# Ranked variants of a minibinder against bacterial acyl carrier protein

The target is a bacterial acyl carrier protein: MIHQAKETLEKEIRSLVAEILEVDEEKITPEARFVEELGMDSMMALEILASVEKKYKIRIPEEYLTKVTTLNSMVEIARELTNKK

The starting minibinder has the sequence: SPYNLNKEELKHFIKKLIEKAEKILETDDEDEFERLVALFRWFVILYKNNPVAKPAVEIMDEFVDRVESGEDSDEDNLKFLKEKLEKLLAQL

Folding the sequences together gives this model.
Amino acid sequence: MIHQAKETLEKEIRSLVAEILEVDEEKITPEARFVEELGMDSMMALEILASVEKKYKIRIPEEYLTKVTTLNSMVEIARELTNKK
Amino acid sequence: SPYNLNKEELKHFIKKLIEKAEKILETDDEDEFERLVALFRWFVILYKNNPVAKPAVEIMDEFVDRVESGEDSDEDNLKFLKEKLEKLLAQL
């Protein structure tokens, strides 16, 4: 697929983030801040990046590390990079 | 900065990595093995210039190199990893 539906990406990434952060999916609103509101530390951020790369078969550039901030930002990263495939 | 890493945080992370390696050895979960390799690649990128993390970065680099070479089994590479991480943890 050249392009994945945003809703599907959002649902899948919310689930994976919830598992890594050990929080209920309902707390992961599109705008909730991973560090400030959901307790993400740096190791959890690396786990999220690794899981997204494996699940979508993409390679996230290292400069995107500063964009691991909200569900919305992760969905946009995944959508952008899967569209470039 | 969420990307700072002190000695206590490194110890905690190394303990979790040993547990992950043990679980993969027990379950033979290929997906978790590949996630671990990706995790190490990110760790090296983020911490390659961090003096606290340097010995861990070296272990992870060597592990990834061994995996990519294909010369040893995934099981042997995990045993190598676990042994190196346990020695590092004891020194911290």

All structures and binding effects described here come from computation, not from measurement.

## D31S

Binder D31, on helix 2, rests against target K54 and forms a salt bridge with it. With serine in its place, the variant is neither a better nor a poorer predicted binder, so the starting design remains the incumbent. S31 makes no lasting contact with the target, which suggests that this charge pair contributes little.

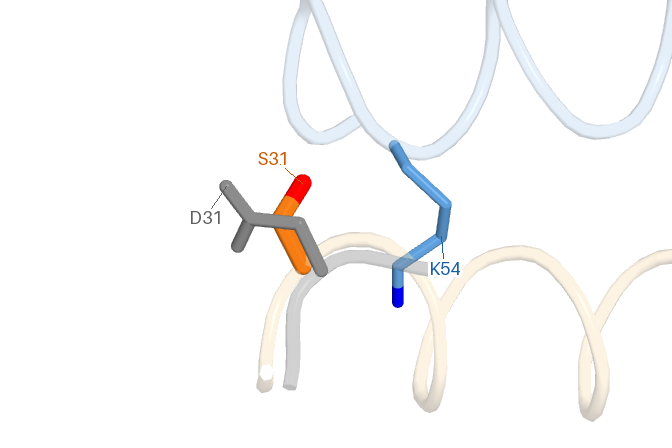
D31S beside target K54, with the old side chain in gray, the new one in orange and the target in blue. Here and below, any dashes link polar atoms that lie close in one sampled model; the description keeps to bonds found in a majority of the models.

## I45R

This mutation puts a long, positive side chain on helix 2, where binder I45 lies against target E62. Predicted binding is essentially unchanged, and isoleucine stays. R45 only grazes target I60 and E62, and no salt bridge appears despite the opposite charges.

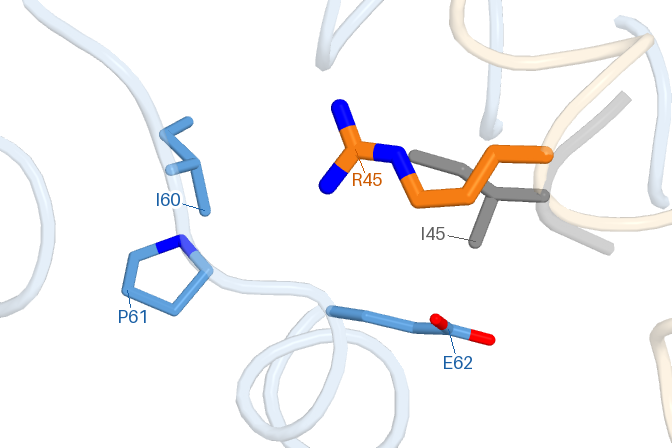
I45R with target I60, P61 and E62.

## W42I

Binder W42, on helix 2, spreads across target L46, L49, E53, I60, E62 and L65 and hydrogen bonds to E53. Exchanging it for isoleucine gives a better predicted binder, which becomes the incumbent.

I42 retains target L46, L49, E53 and L65 and adds A50, giving up I60, E62 and the hydrogen bond. Elsewhere, binder P2, Y3 and F13 reach target M40, T66 and L46, respectively, while some hydrogen bonding to target S42 is lost. A compact aliphatic group may fit this leucine-rich patch more easily than the broad indole, letting neighboring parts of the binder settle against the target.

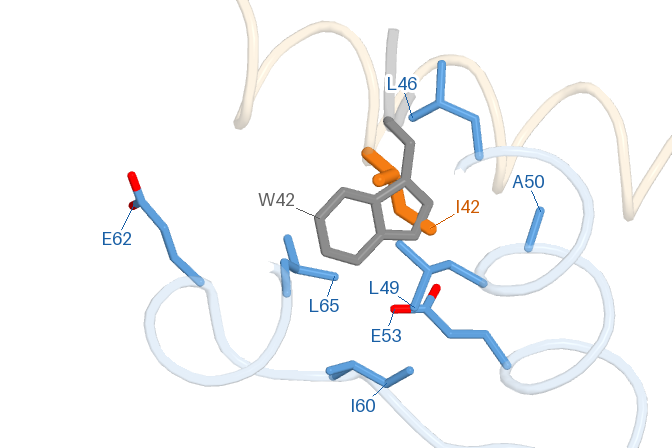
W42I among target L46, L49, A50, E53, I60, E62 and L65.

## Y3H and F43L

Binder Y3, in the N-terminal loop, touches target A45, L65 and T66 and hydrogen bonds to the L65 backbone, while F43 on helix 2 meets target L46. Changing them to histidine and leucine yields a far poorer predicted binder, and neither mutation is kept. The variant cannot be placed reliably on the target, so its contacts offer no explanation, and the two effects cannot be separated here.

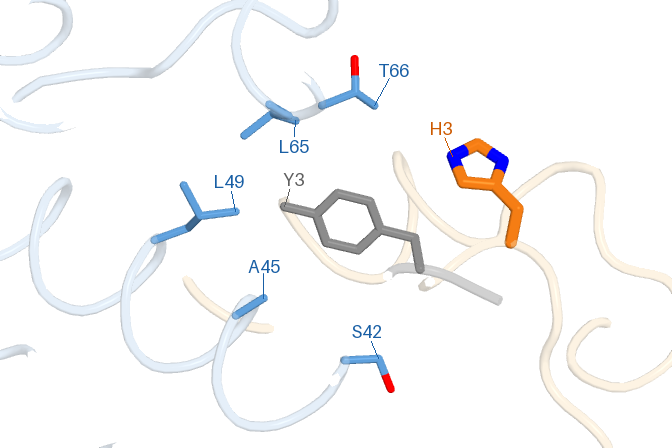
Y3H, with the variant superimposed on the earlier design's pose, near target S42, A45, L49, L65 and T66.

## Y3N

Here asparagine replaces binder Y3, the ring that lies against target A45, L65 and T66. The variant ranks level with the incumbent as a predicted binder and is not adopted. N3 has no stable partner, and binder P2 leaves target V35 and M40. These loop contacts therefore appear dispensable.

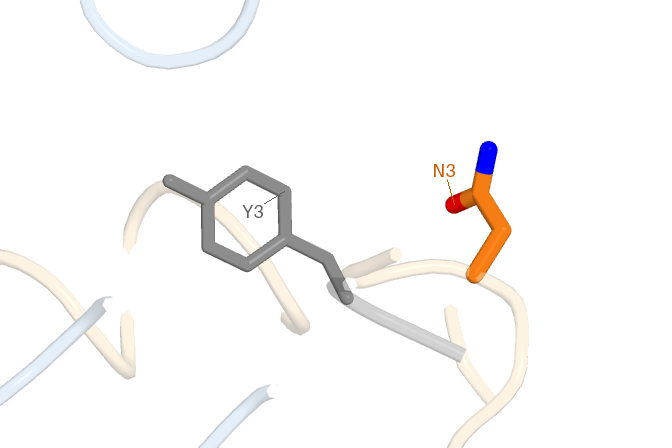
Y3N, with the old binder superimposed on the new pose and no target residue near enough to draw.

## D31M and F43I

Methionine replaces binder D31, the salt-bridge partner of target K54, and isoleucine replaces binder F43 against target L46. The result is a much poorer predicted binder, and the incumbent stands. M31 loses K54, whereas I43 still touches target L46, and the N-terminal loop's contacts shift. Since D31S gives up the same salt bridge without evident cost, F43I is the likelier cause, although this pair does not isolate it.

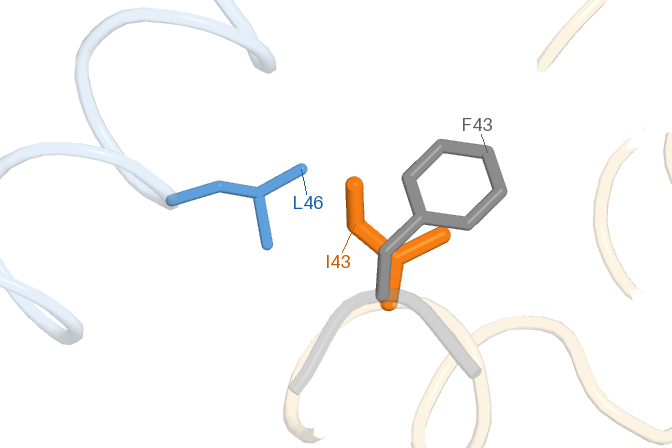
F43I beside target L46.

## R41N

Binder R41, on helix 2, forms a salt bridge with target E53 while lying against the similarly charged target R59. Asparagine at this position makes a poorer predicted binder, so arginine is retained. N41 has no persistent contact with the target. The attraction to E53 and the packing of the long side chain apparently outweigh any repulsion from R59.

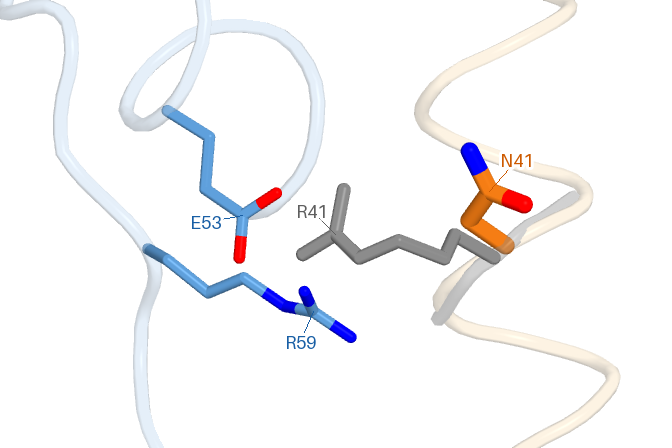
R41N with target E53 and R59.

## D31E and R35V

On helix 2, glutamate lengthens binder D31, which pairs with target K54, and valine shortens binder R35, which touches target A50 and S51. This variant is a comparable predicted binder, and the incumbent is unchanged. E31 holds no steady contact, but V35 covers target A50, S51 and K54, and binder K20 and A38 gain packing against target E47 and K54, respectively. Position 35 seems able to serve without a positive charge.

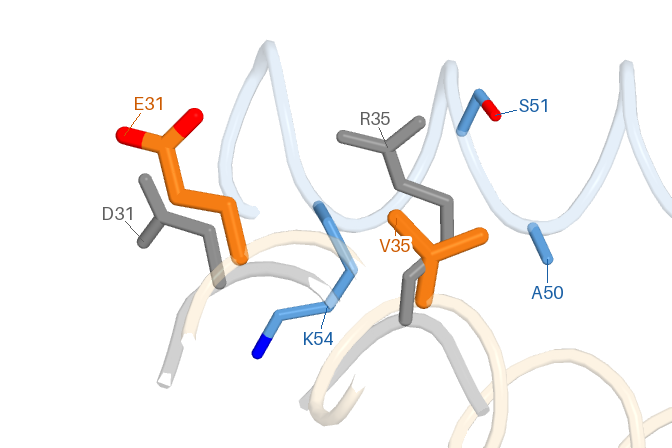
R35V and D31E with target A50, S51 and K54.

## K20R and E34H

Binder K20, on helix 1, makes a salt bridge with target E47, and binder E34, on helix 2, makes one with target K54. Mutating them to arginine and histidine produces a poorer predicted binder, which is set aside. R20 preserves its bridge, but H34 scarcely reaches K54. Loss of the E34 charge pair is the more plausible cause, though neither mutation is tested alone. New hydrogen bonds from binder P2, N4 and Y47 to target S42 evidently do not compensate.

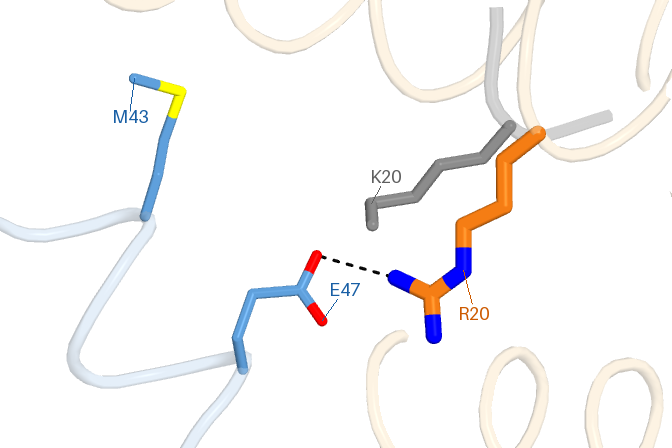
K20R with target M43 and E47.

## D72Y

Binder D72 lies in a loop and has no regular contact with the target. A tyrosine there leaves predicted binding about where it was and is not carried forward. Y72 also fails to engage the target, as expected of a position outside the interface.

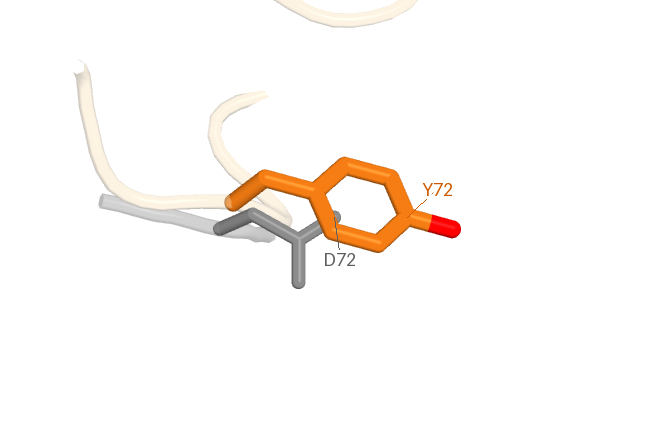
D72Y, with no target residue close enough to show.

## F43I and L46F

This pair moves an aromatic ring along helix 2: binder F43, against target L46, becomes isoleucine, and binder L46, against target L65, becomes phenylalanine. As a predicted binder the variant is far poorer, and both mutations are dropped. I43 now only brushes target L46, which binder F13 also loses, while the new F46 touches target L46 and L65. A ring one helical turn away does not seem to substitute for the one at position 43.

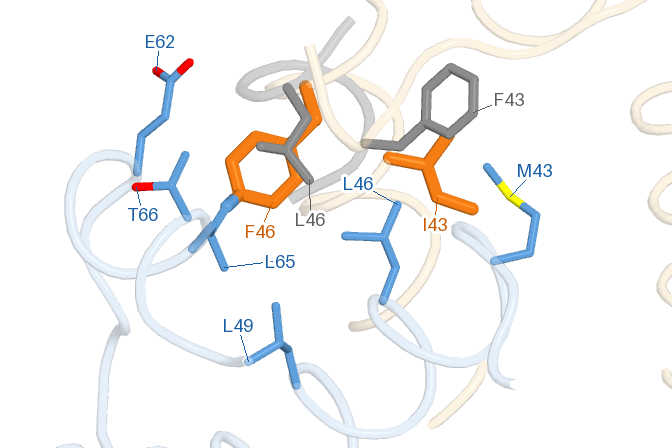
Binder L46F and F43I with target M43, L46, L49, E62, L65 and T66.

## Y3T and K48R

Threonine replaces binder Y3, which contacts target A45, L65 and T66, and arginine replaces binder K48, a loop residue salt-bridged to target E62. The predictions hardly distinguish this variant from the incumbent, which stays. R48 maintains the bridge, T3 makes no lasting contact, and binder P2 again leaves target V35 and M40. Tolerance of both asparagine and threonine at position 3 points toward F43L as the main liability in the earlier pairing with Y3H.

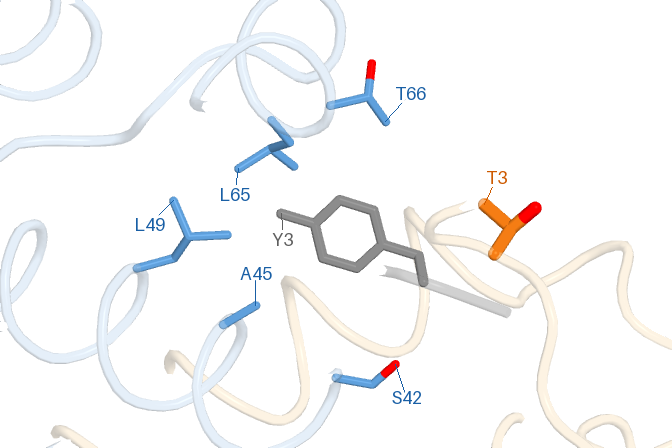
Y3T near target S42, A45, L49, L65 and T66.

## D31E

Binder D31, paired with target K54, now becomes glutamate with no accompanying mutation. The variant is an equivalent predicted binder and does not displace the incumbent. Although it keeps the negative charge, E31 forms no stable contact, further evidence that a salt bridge from this position is unnecessary.

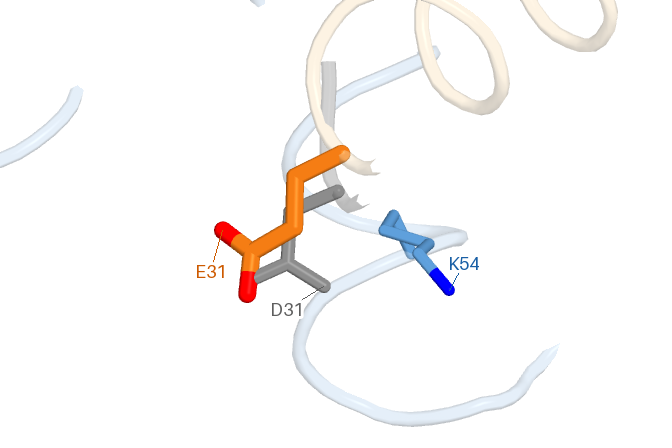
D31E beside target K54.

## P2F

Binder P2 sits against target V35 and M40 and shares a backbone hydrogen bond with target S42. Substituting phenylalanine makes no appreciable difference to predicted binding, and proline remains. F2 extends over target V35, M40, D41, S42 and A45, while binder K20 loses its salt bridge to target E47. The gain and loss may cancel, or both may matter little.

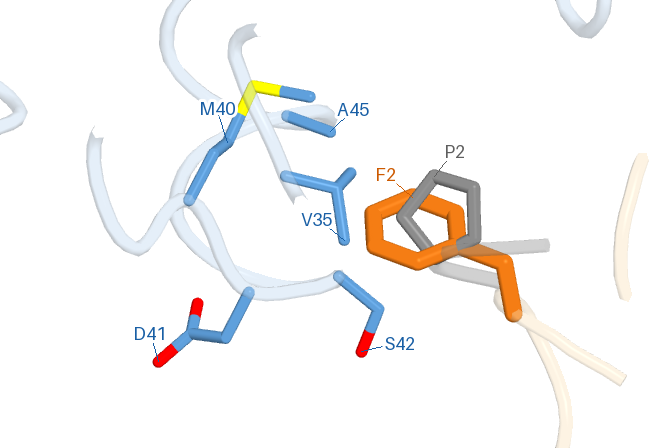
P2F with target V35, M40, D41, S42 and A45.

## F43V

Valine replaces binder F43, whose ring meets target L46. This single mutation gives a far poorer predicted binder and is rejected. V43 still touches target L46, but binder I42 no longer does, and the N-terminal contacts rearrange.

Position 43 is thus sensitive in its own right, in line with the paired variants carrying leucine or isoleucine there. Its modest direct contact does not explain so large an effect. The ring may fill space that smaller aliphatic groups cannot, supporting the fit of helix 2 against the target.

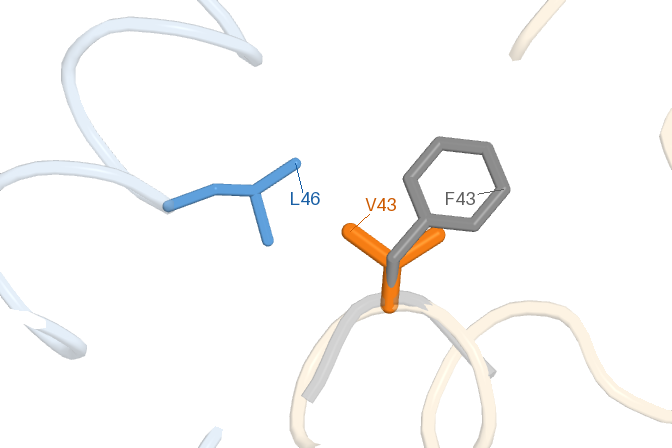
F43V beside target L46.

## F13Y and A38L

Binder F13, on helix 1 against target M43 and L46, gains a hydroxyl, and binder A38, on helix 2 against target A50, grows to leucine. Together they give a predicted binder on a par with the incumbent, and neither is kept. Y13 touches target D41, S42 and M43 and hydrogen bonds to the S42 backbone, while L38 reaches target A50, E53 and K54. Both sites appear to accept more bulk, but the added contacts bring no net benefit.

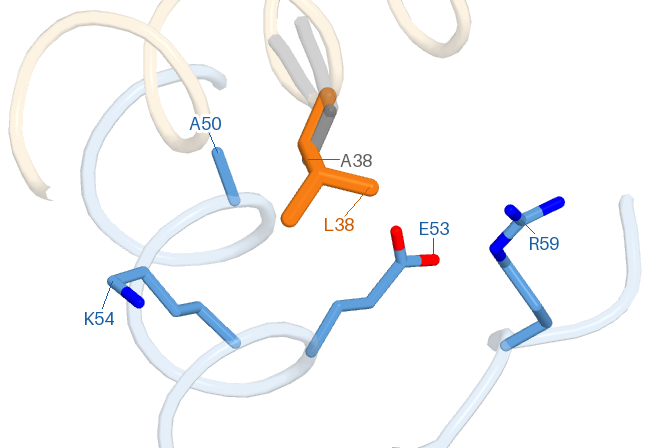
A38L with target A50, E53, K54 and R59.

## I42T

Binder I42 lies among target L46, L49, A50, E53 and L65. Threonine, similarly branched but smaller and polar, makes the design a much poorer predicted binder, so isoleucine stays. T42 holds only target L46 and L65, and binder R41 loses both its bridge to target E53 and its packing against R59. Read alongside W42I, this suggests that the site favors a compact side chain only if it is large and hydrophobic enough to cover the patch.

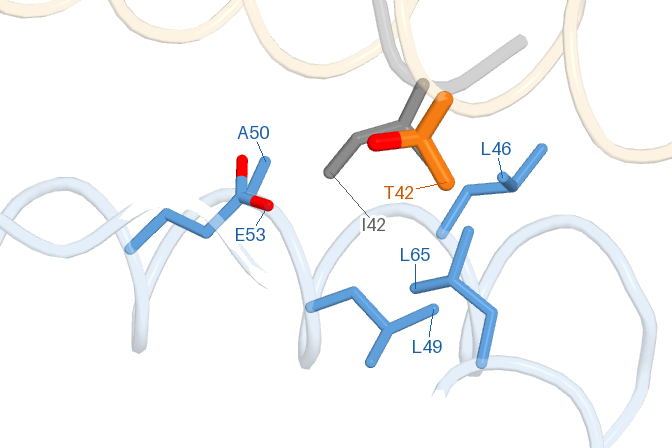
I42T among target L46, L49, A50, E53 and L65.

## F13V and D31Y

Valine replaces binder F13 against target M43 and L46, and tyrosine replaces binder D31, the charge partner of target K54. The combination is a better predicted binder and takes over as the incumbent.

V13 preserves the contacts with target M43 and L46, and Y31 lies against K54 without a salt bridge. In the binder's N-terminal loop, P2 trades target M40 for closer engagement with S42, and the Y3 hydrogen bond moves from the backbone of target L65 to that of V68. The smaller valine may ease the seating of helix 1, and the tyrosine ring may suit the lysine's long side chain, but neither mutation can be credited separately.

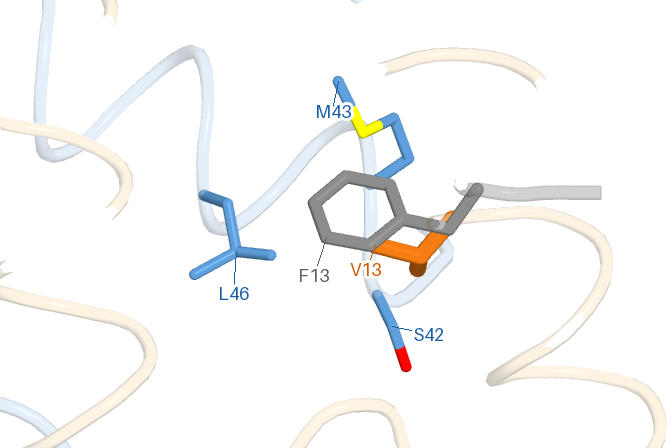
F13V with target S42, M43 and L46.

## The design carrying F13V, D31Y and W42I

The highest-ranked design is a far better predicted binder than the start and has a confidently modelled interface. Its sequence is: SPYNLNKEELKHVIKKLIEKAEKILETDDEYEFERLVALFRIFVILYKNNPVAKPAVEIMDEFVDRVESGEDSDEDNLKFLKEKLEKLLAQL

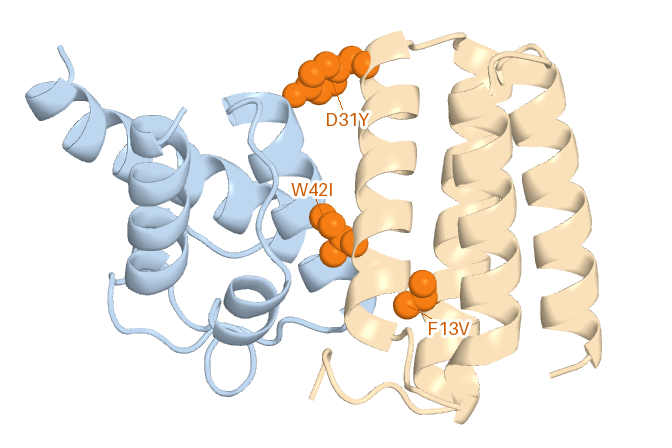
The whole final complex, with the target in pale blue, the binder in pale orange and side chains that differ from the start as orange spheres.

The predictions favor a hydrophobic center on binder helix 2, facing target L46, L49, A50 and L65. Position 42 does best with isoleucine, ahead of bulky tryptophan and polar threonine, and position 43 calls for the phenylalanine ring. Binder L39, I45 and L46 extend this surface, while helix 1 covers target M43. Valine at binder position 13 and tyrosine at 31 are favored as a pair.

Around that center, the predictions favor keeping binder R41 opposite target E53 and, less certainly, binder E34 opposite target K54. Positive residues at binder positions 20 and 48 complement target E47 and E62, though their necessity is not established. Binder positions 2, 3, 35, 38, 45 and 72 each tolerate some substitution without gain, and position 31 needs no negative charge. The changes to avoid, on these predictions, are a smaller aliphatic residue at 43, a small polar residue at 42, and removal of the charge at 41 or, probably, at 34.